Q: What surface of the target does the binder cover?

A: The binder, a nanobody, covers a mostly helical face of a Sel1 repeat family protein from Lachnospiraceae, where aliphatic and aromatic side chains lie alongside several lysines. All structures and changes in binding described here are predictions rather than measurements.

Q: Here is the target: MASDELVKLIDKAIGGSIEAAEKLGEGYMKGKFGGKPNYEKALKWSRYAAKKGSVRAEEIIKKIESKNI

And here is the starting nanobody: DVQLVESGGGLVQPGGSLRLSCAASGFISDDDIMGWFRQAPGKEREFIGAIVLIDSRPYYADSEQGRFTISRDNSKNTLYLQMNSLRPEDTAVYYCAKRPLGTGSYRLLSKYDYWGQGTLVTVSS

Structure prediction before any mutation:
């Protein structure tokens, strides 16, 4: 189920919002957009945000990678 | 360093369907957006829709009436445009294009850095 929040966050990220990309990474990690976590998309959005300087996104990446080890 | 090549165009009757392909060579990042545009004779190039590669989520022009579907394969190297219920006014050269994420609205023509040569779709009885 694609929520209005998901679509709005992606729109903002397309426009350049790093905060939106962080929220997408966190939201996918916590399962906010489809009832269960999607770690693949969480990593992709978080890596994008981290490339743009987000310290929060680096923390999200570490959390996900520690779960997979 | 990226080349885009559209294929699948041709002559089709009204009401018919056609699936266009856009084969990409070179580097495609998850951080990219790929889009479809078209240009009818004597008109300006018009946005059809785009897909945000990171999320595999398609977006369509406000004028889109649900007849076209954008998708890609899992390799991320081929983009598709499925066109159904084709009409004569859909006659155009169809272009595939690529741009980076984060530079503005996905429908802005000026944000697309790489373009294919186009494939001609003719819808005629």
């Amino acid at each position: 189920m694609a929520s209005d929040e998901l679509v709005k966050l992606i729109d903002k990220a397309i426009g350049g919002s790093i905060e939106a990309a962080e929220k997408l990474g966190e939201g996918y990690m916590k399962g906010k957009f489809g009832g269960k976590p999607n770690y693949e998309k969480a990593l992709k959005w978080s890596r994008y945000a981290a490339k743009k300087g987000s310290v929060r996104a680096e923390e999200i990446i570490k959390k996900i990678e520690s779960k997979n080890i | 360093d990226v080349q885009l090549v559209e294929s699948g165009g041709g002559l089709v009757q009204p009401g018919g369907s056609l699936r266009l392909s856009c084969a990409a060579s070179g580097f495609i990042s998850d951080d990219d957006i790929m889009g479809w545009f078209r240009q009818a004779p004597g008109k300006e190039r018009e946005f059809i829709g785009a897909i945000v590669l990171i999320d595999s989520r398609p977006y369509y022009a406000d004028s889109e009436q649900g007849r076209f579907t954008i998708s890609r394969d899992n390799s991320k190297n081929t983009l598709y445009l499925q066109m159904n219920s084709l009409r004569p006014e859909d006659t155009a050269v169809y272009y595939c294009a690529k741009r980076p994420l984060g530079t503005g609205s996905y429908r802005l023509l000026s944000k697309y850095d790489y373009w294919g040569q186009g494939t001609l779709v003719t819808v005629s009885s």

How are the variants compared?

A: Each step mutates the parent sequence, meaning the best nanobody so far, and is judged against it. Numbering runs sequentially along each chain and follows no antibody scheme.

Q: What does L101T do?

A: Leu101, in CDR3, rests against the target's Ile14, Trp45 and Tyr48. With threonine, predicted affinity is lower. Thr101 does not reach Trp45, and the nanobody's Tyr106 loses its contact with Ile14. A shorter, more polar side chain probably fills this hydrophobic patch less well.

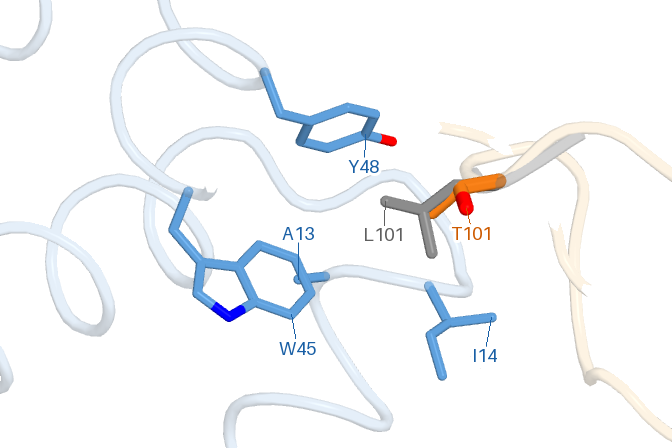
L101T is shown with the old side chain in gray, the new one in orange, and target Ala13, Ile14, Trp45 and Tyr48 in blue. The close-ups each come from a single predicted structure, whose polar contacts are dashed; some don't hold up in repeat predictions, and the text doesn't count them.

Q: What about I54L together with Y59H?

A: Both are in CDR2: Ile54 meets target Lys44, Trp45 and Tyr48, while Tyr59 covers target Ile10 and Ile14. The pair is predicted to be deleterious. Leu54 misses Tyr48, His59 misses Ile14, and the nanobody's Asp55 leaves Ile10. Thinner packing is a likely cause, though neither mutation can be singled out.

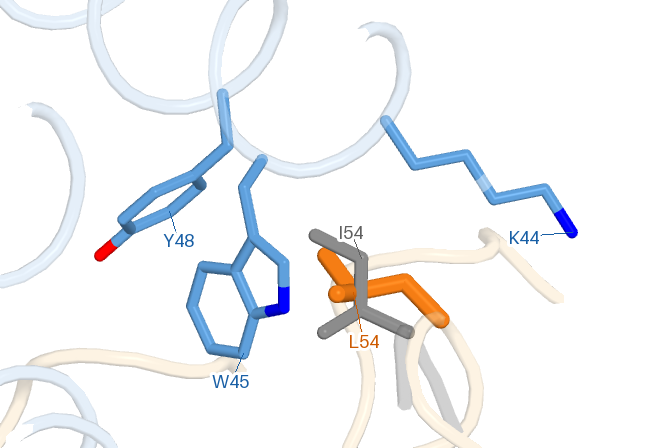
I54L is shown beside target Lys44, Trp45 and Tyr48.

Q: And V52F with G102P?

A: Val52 in CDR2 touches target Ile14 and Trp45, and Gly102 in CDR3 forms a backbone-to-backbone hydrogen bond with Ile14. This variant is expected to be a much weaker binder. It cannot be placed reliably on the target. Proline lacks a backbone amide hydrogen and phenylalanine adds bulk, so either could be disruptive.

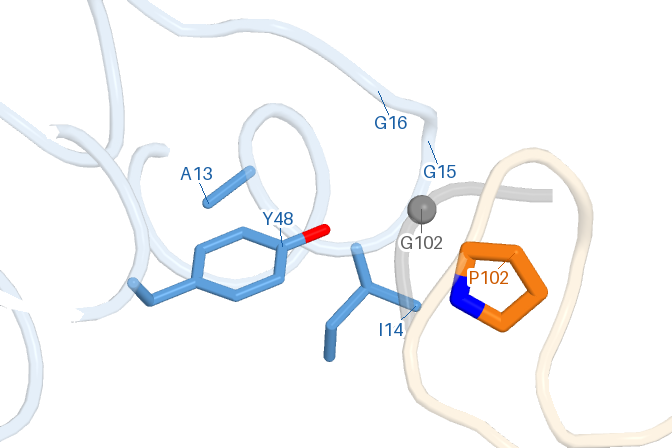
G102P is drawn with target Ala13, Ile14, Gly15, Gly16 and Tyr48.

Q: How does S29T fare?

A: Ser29, in CDR1, only grazes target Lys51. The mutation is predicted to be neutral and is not kept. Thr29 makes no lasting contact with the target, which suggests a peripheral position.

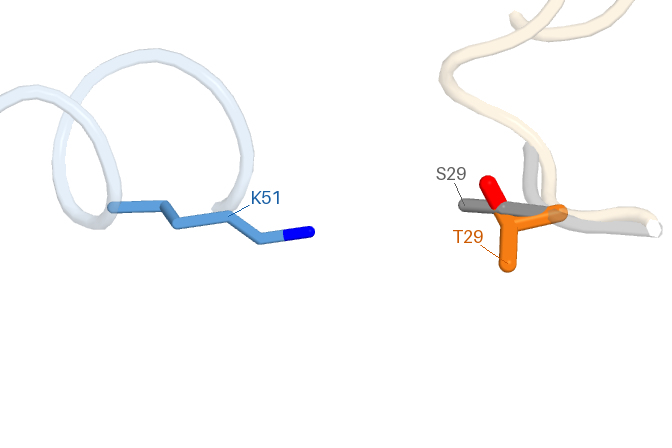
S29T appears with target Lys51.

Q: What happens with D55Y?

A: Asp55, in CDR2, nestles among target Ile10, Tyr28, Lys41 and Trp45. It hydrogen-bonds to Tyr28 and Trp45, and makes both a salt bridge and a backbone hydrogen bond with Lys41. Tyrosine lowers predicted affinity. It touches only target Leu6 and Ile10, and the nanobody's Ile33, Val52 and Tyr59 also lose packing. A large neutral ring apparently cannot replace the carboxylate in this polar network.

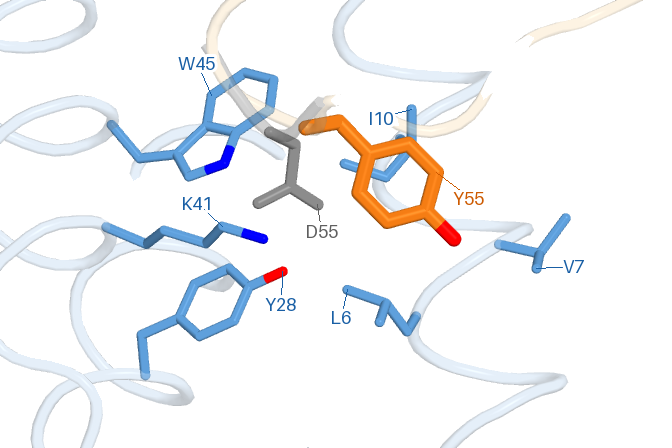
D55Y is shown among target Leu6, Ile10, Tyr28, Lys41 and Trp45.

Q: What is the effect of R57H?

A: Arg57, in CDR2, brushes target Ala2, Leu6 and Ile10. Predicted affinity is about the same, so arginine stays. His57 settles against Ile10, and the nanobody's Tyr59 gains hydrogen bonds to the backbone of target Val7 and Asp11. Added contacts need not bring a predicted gain.

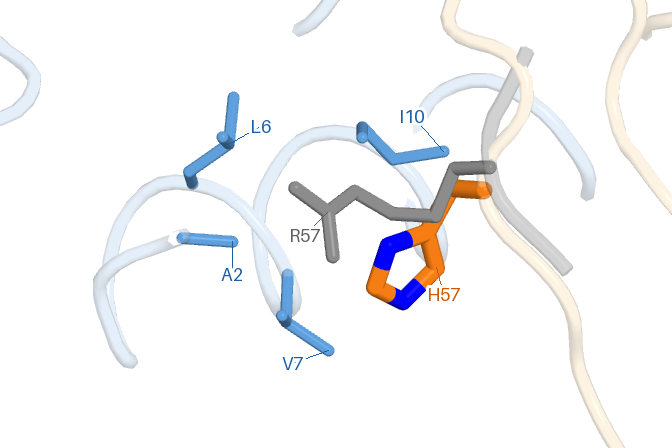
R57H is drawn near target Ala2, Leu6, Val7 and Ile10.

Q: How about combining D30L and D55M?

A: Asp30 in CDR1 lies against target Lys44 and forms a salt bridge with it, while Asp55 bonds to target Tyr28, Lys41 and Trp45. Predicted affinity is far lower. No trustworthy bound arrangement emerges. Removing two acids that pair with lysines is a plausible cause, but their separate shares are unknown.

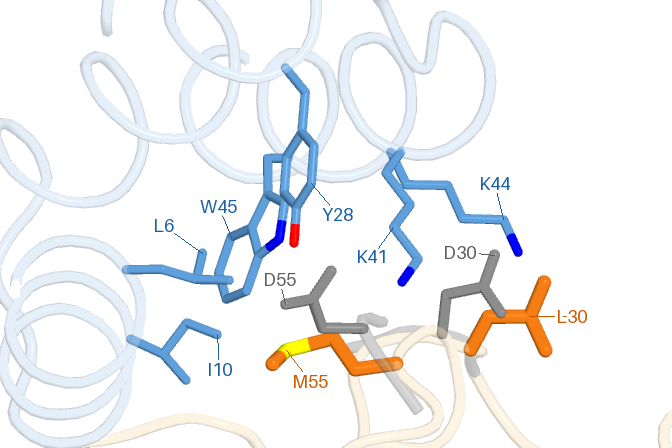
D30L and D55M are laid onto the parent sequence's pose, beside target Tyr28, Lys41, Lys44 and Trp45.

Q: What does G102P do alone?

A: Gly102 makes its backbone hydrogen bond with target Ile14. Proline by itself is predicted to be strongly deleterious. The complex again has no dependable model, possibly because proline restricts the loop and cannot donate that bond. This mutation suffices for a large predicted loss, leaving the effect of V52F unresolved.

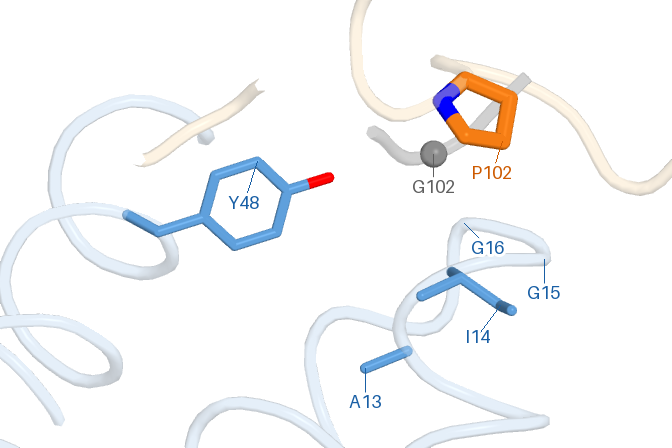
G102P is shown near target Ala13 through Gly16 and Tyr48.

Q: And L101W?

A: Leu101 sits against target Ile14, Trp45 and Tyr48. The tryptophan variant is expected to be a far weaker binder. Its placement is too uncertain to describe contacts. Together with the threonine result, this suggests a site that suits a medium-sized hydrophobic residue and has little room for an indole ring.

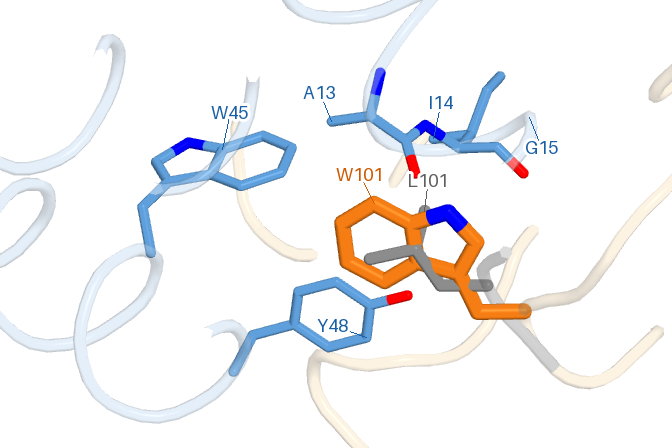
L101W appears with target Ala13, Ile14, Gly15, Trp45 and Tyr48.

Q: What comes of Y106V?

A: Tyr106, in CDR3, leans on target Ile14. Valine is predicted to be beneficial, and this variant becomes the parent sequence. Val106 still touches Ile14, while the nanobody's Leu101 gains a backbone hydrogen bond to target Tyr48. The smaller side chain may let the loop settle more comfortably.

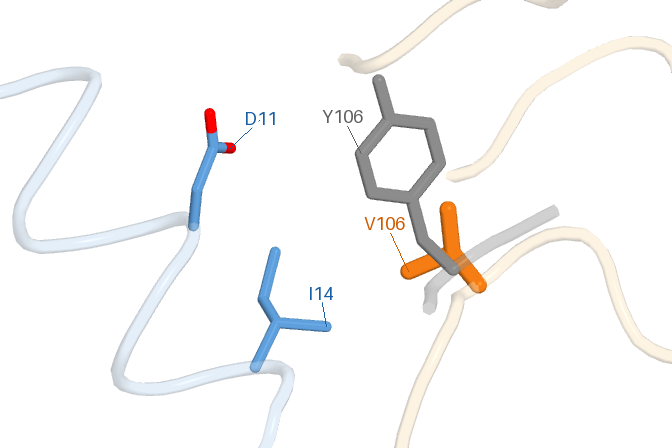
Y106V is drawn beside target Asp11 and Ile14.

Q: What about P58T with T103R?

A: Pro58 in CDR2 has no persistent target contact, and Thr103 in CDR3 hydrogen-bonds, backbone to backbone, with target Ile14. Predicted affinity is higher, and both mutations join the parent sequence. Thr58 also lacks a steady partner, and Arg103 keeps the bond. The nanobody's Leu101 loses its new hydrogen bond, and its framework Lys76 comes near the like-charged target Lys44. These contacts do not explain the gain, and neither mutation can take the credit alone.

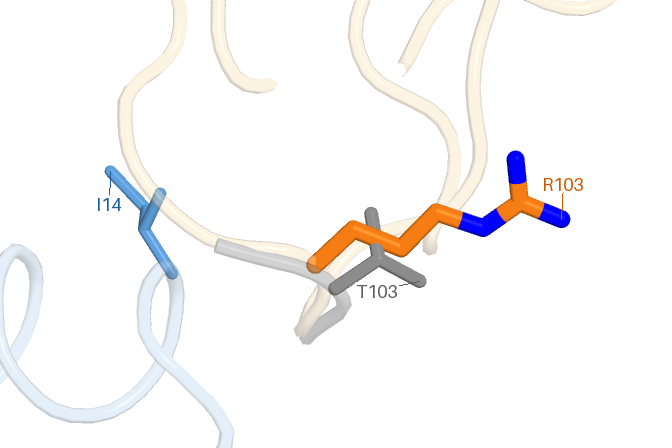
T103R is shown next to target Ile14.

Q: How do R57W and L101D fare together?

A: In the current parent sequence, Arg57 lies on target Val7 and Ile10, and Leu101 on target Ala13, Trp45 and Tyr48. This step is predicted to be strongly deleterious. Trp57 additionally reaches target Ala2 and Leu6, but Asp101 retains only Tyr48, and the nanobody's Val106 leaves target Ile14. A charge in the hydrophobic patch is the likelier problem, although this pair cannot prove it.

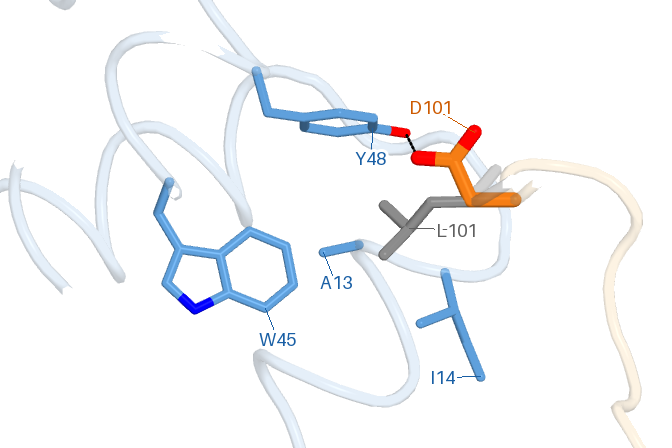
L101D is drawn among target Ala13, Ile14, Trp45 and Tyr48.

Q: And R57K?

A: Arg57 contacts target Val7 and Ile10. Lysine leaves predicted affinity essentially unchanged and is not adopted. It touches the same residues, though the nanobody's Asp55 loses its backbone bond to target Lys41. Since histidine is also tolerated, the position seems permissive.

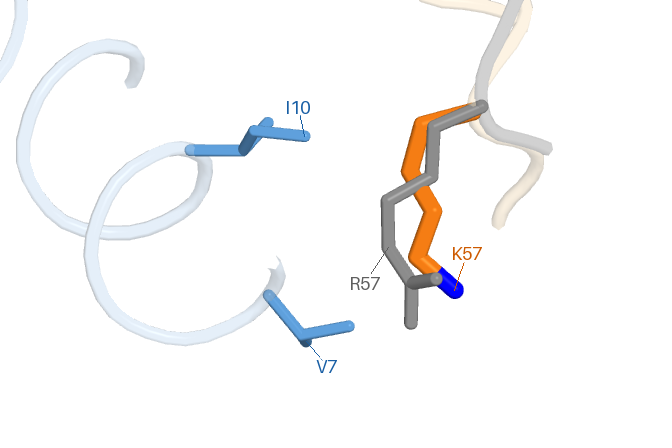
R57K appears beside target Val7 and Ile10.

Q: What does G104Y do?

A: Gly104, in CDR3, also shares a backbone hydrogen bond with target Ile14. With tyrosine, a much weaker binder is expected. The bond disappears, and Tyr104 only skims target Ile14 and Gly15. The loop probably needs glycine's small size or flexibility to approach closely.

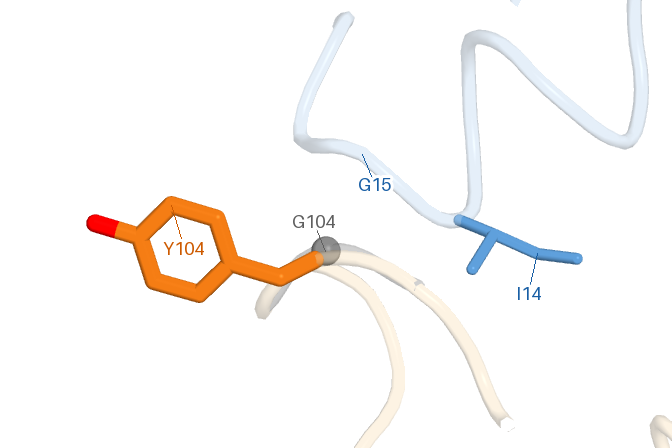
G104Y is shown with target Ile14 and Gly15.

Q: What happens when D55E accompanies Y59W?

A: Asp55 holds its network with target Tyr28, Lys41 and Trp45, while Tyr59 now hydrogen-bonds to target Asp11 and touches Ile14. The combination is predicted to be neutral, so the parent sequence stands. Glu55 preserves the salt bridge and the bonds to Tyr28 and Trp45. Trp59 covers target Ile10 and Ile14 but lacks the Asp11 bond. The two effects could each be small, or could cancel.

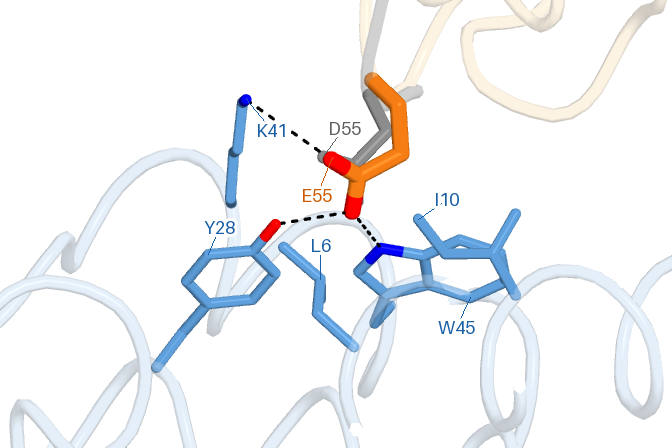
D55E is drawn with target Ile10, Tyr28, Lys41 and Trp45.

Q: And I33W with D55I?

A: Ile33, in CDR1, touches target Ile14, and Asp55 supplies the carboxylate facing target Lys41. Predicted affinity is much lower. No reliable docking arrangement results. Isoleucine cannot make the acid's side-chain bonds, and tryptophan may crowd Ile14, but their effects are not separated.

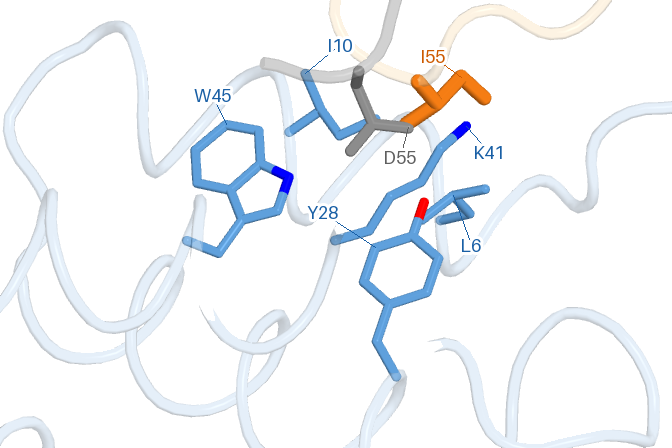
D55I appears among target Ile10, Tyr28, Lys41 and Trp45.

Q: How does G102F compare?

A: Gly102 meets target Ile14 through their backbones. Phenylalanine is predicted to be highly deleterious. It touches target Ala13, Gly16, Ile18 and Tyr48, but the hydrogen bond is gone, and the nanobody's Val52 and Asp55 lose some packing. As with proline, replacing glycine probably disturbs the close backbone fit.

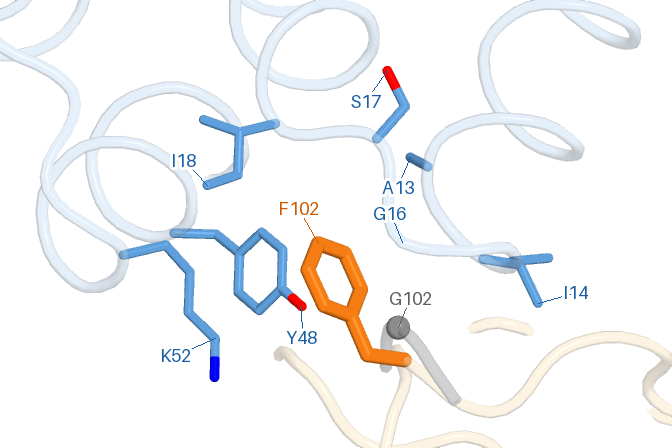
G102F is shown near target Ala13, Ile14, Gly16, Ile18 and Tyr48.

Q: What does D55E do alone?

A: Asp55 lies against target Ile10 and bonds to Tyr28, Lys41 and Trp45. Glutamate gives higher predicted affinity and enters the parent sequence. It keeps the packing, the salt bridge and the bonds to Tyr28 and Trp45, although the backbone bond to Lys41 goes and the nanobody's Ile33 leaves target Ile14. Longer reach may position the carboxylate better, but the contacts do not establish that. The result suggests that Y59W offsets this benefit when the two are paired.

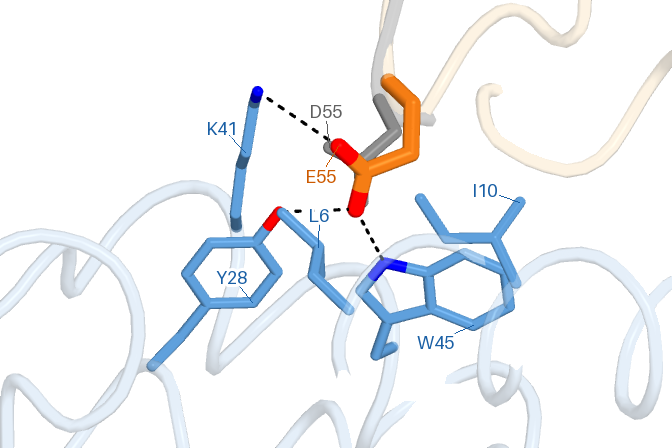
D55E is shown beside target Leu6, Ile10, Tyr28, Lys41 and Trp45.

Q: Which design ranks highest overall?

A: The one carrying D55E, P58T, T103R and Y106V. It is expected to be a far stronger binder than the start, and its interface is modelled with confidence. Its sequence is: DVQLVESGGGLVQPGGSLRLSCAASGFISDDDIMGWFRQAPGKEREFIGAIVLIESRTYYADSEQGRFTISRDNSKNTLYLQMNSLRPEDTAVYYCAKRPLGRGSVRLLSKYDYWGQGTLVTVSS

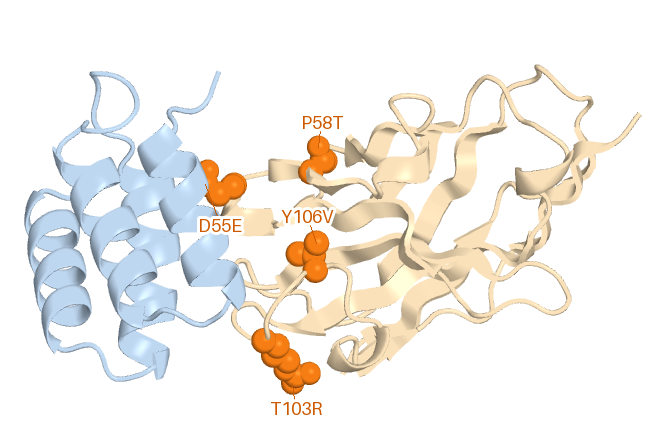
The whole final complex is shown with the target in pale blue, the nanobody in pale orange, and side chains that differ from the start as orange spheres.

Q: What does this target want from a binder?

A: The predictions favor a CDR3 whose backbone at positions 102 to 104 hydrogen-bonds to target Ile14, with glycine at 102 and 104, while 103 accepts threonine or arginine. They favor moderate hydrophobic side chains around it: Leu101 against target Ile14, Trp45 and Tyr48, and valine over tyrosine at 106.

In CDR2, they favor an acid at 55, preferably glutamate, to engage target Tyr28, Lys41 and Trp45. The best design also retains Val52, Ile54 and Tyr59 for packing, and Asp30 and Asp31 opposite target Lys44 and Lys51, although no step isolates their contributions. Nanobody positions 29 and 57 appear tolerant of modest changes.

The predictions disfavor replacing either glycine, removing the acid at 55, or putting a small polar, very bulky or probably a charged residue at 101.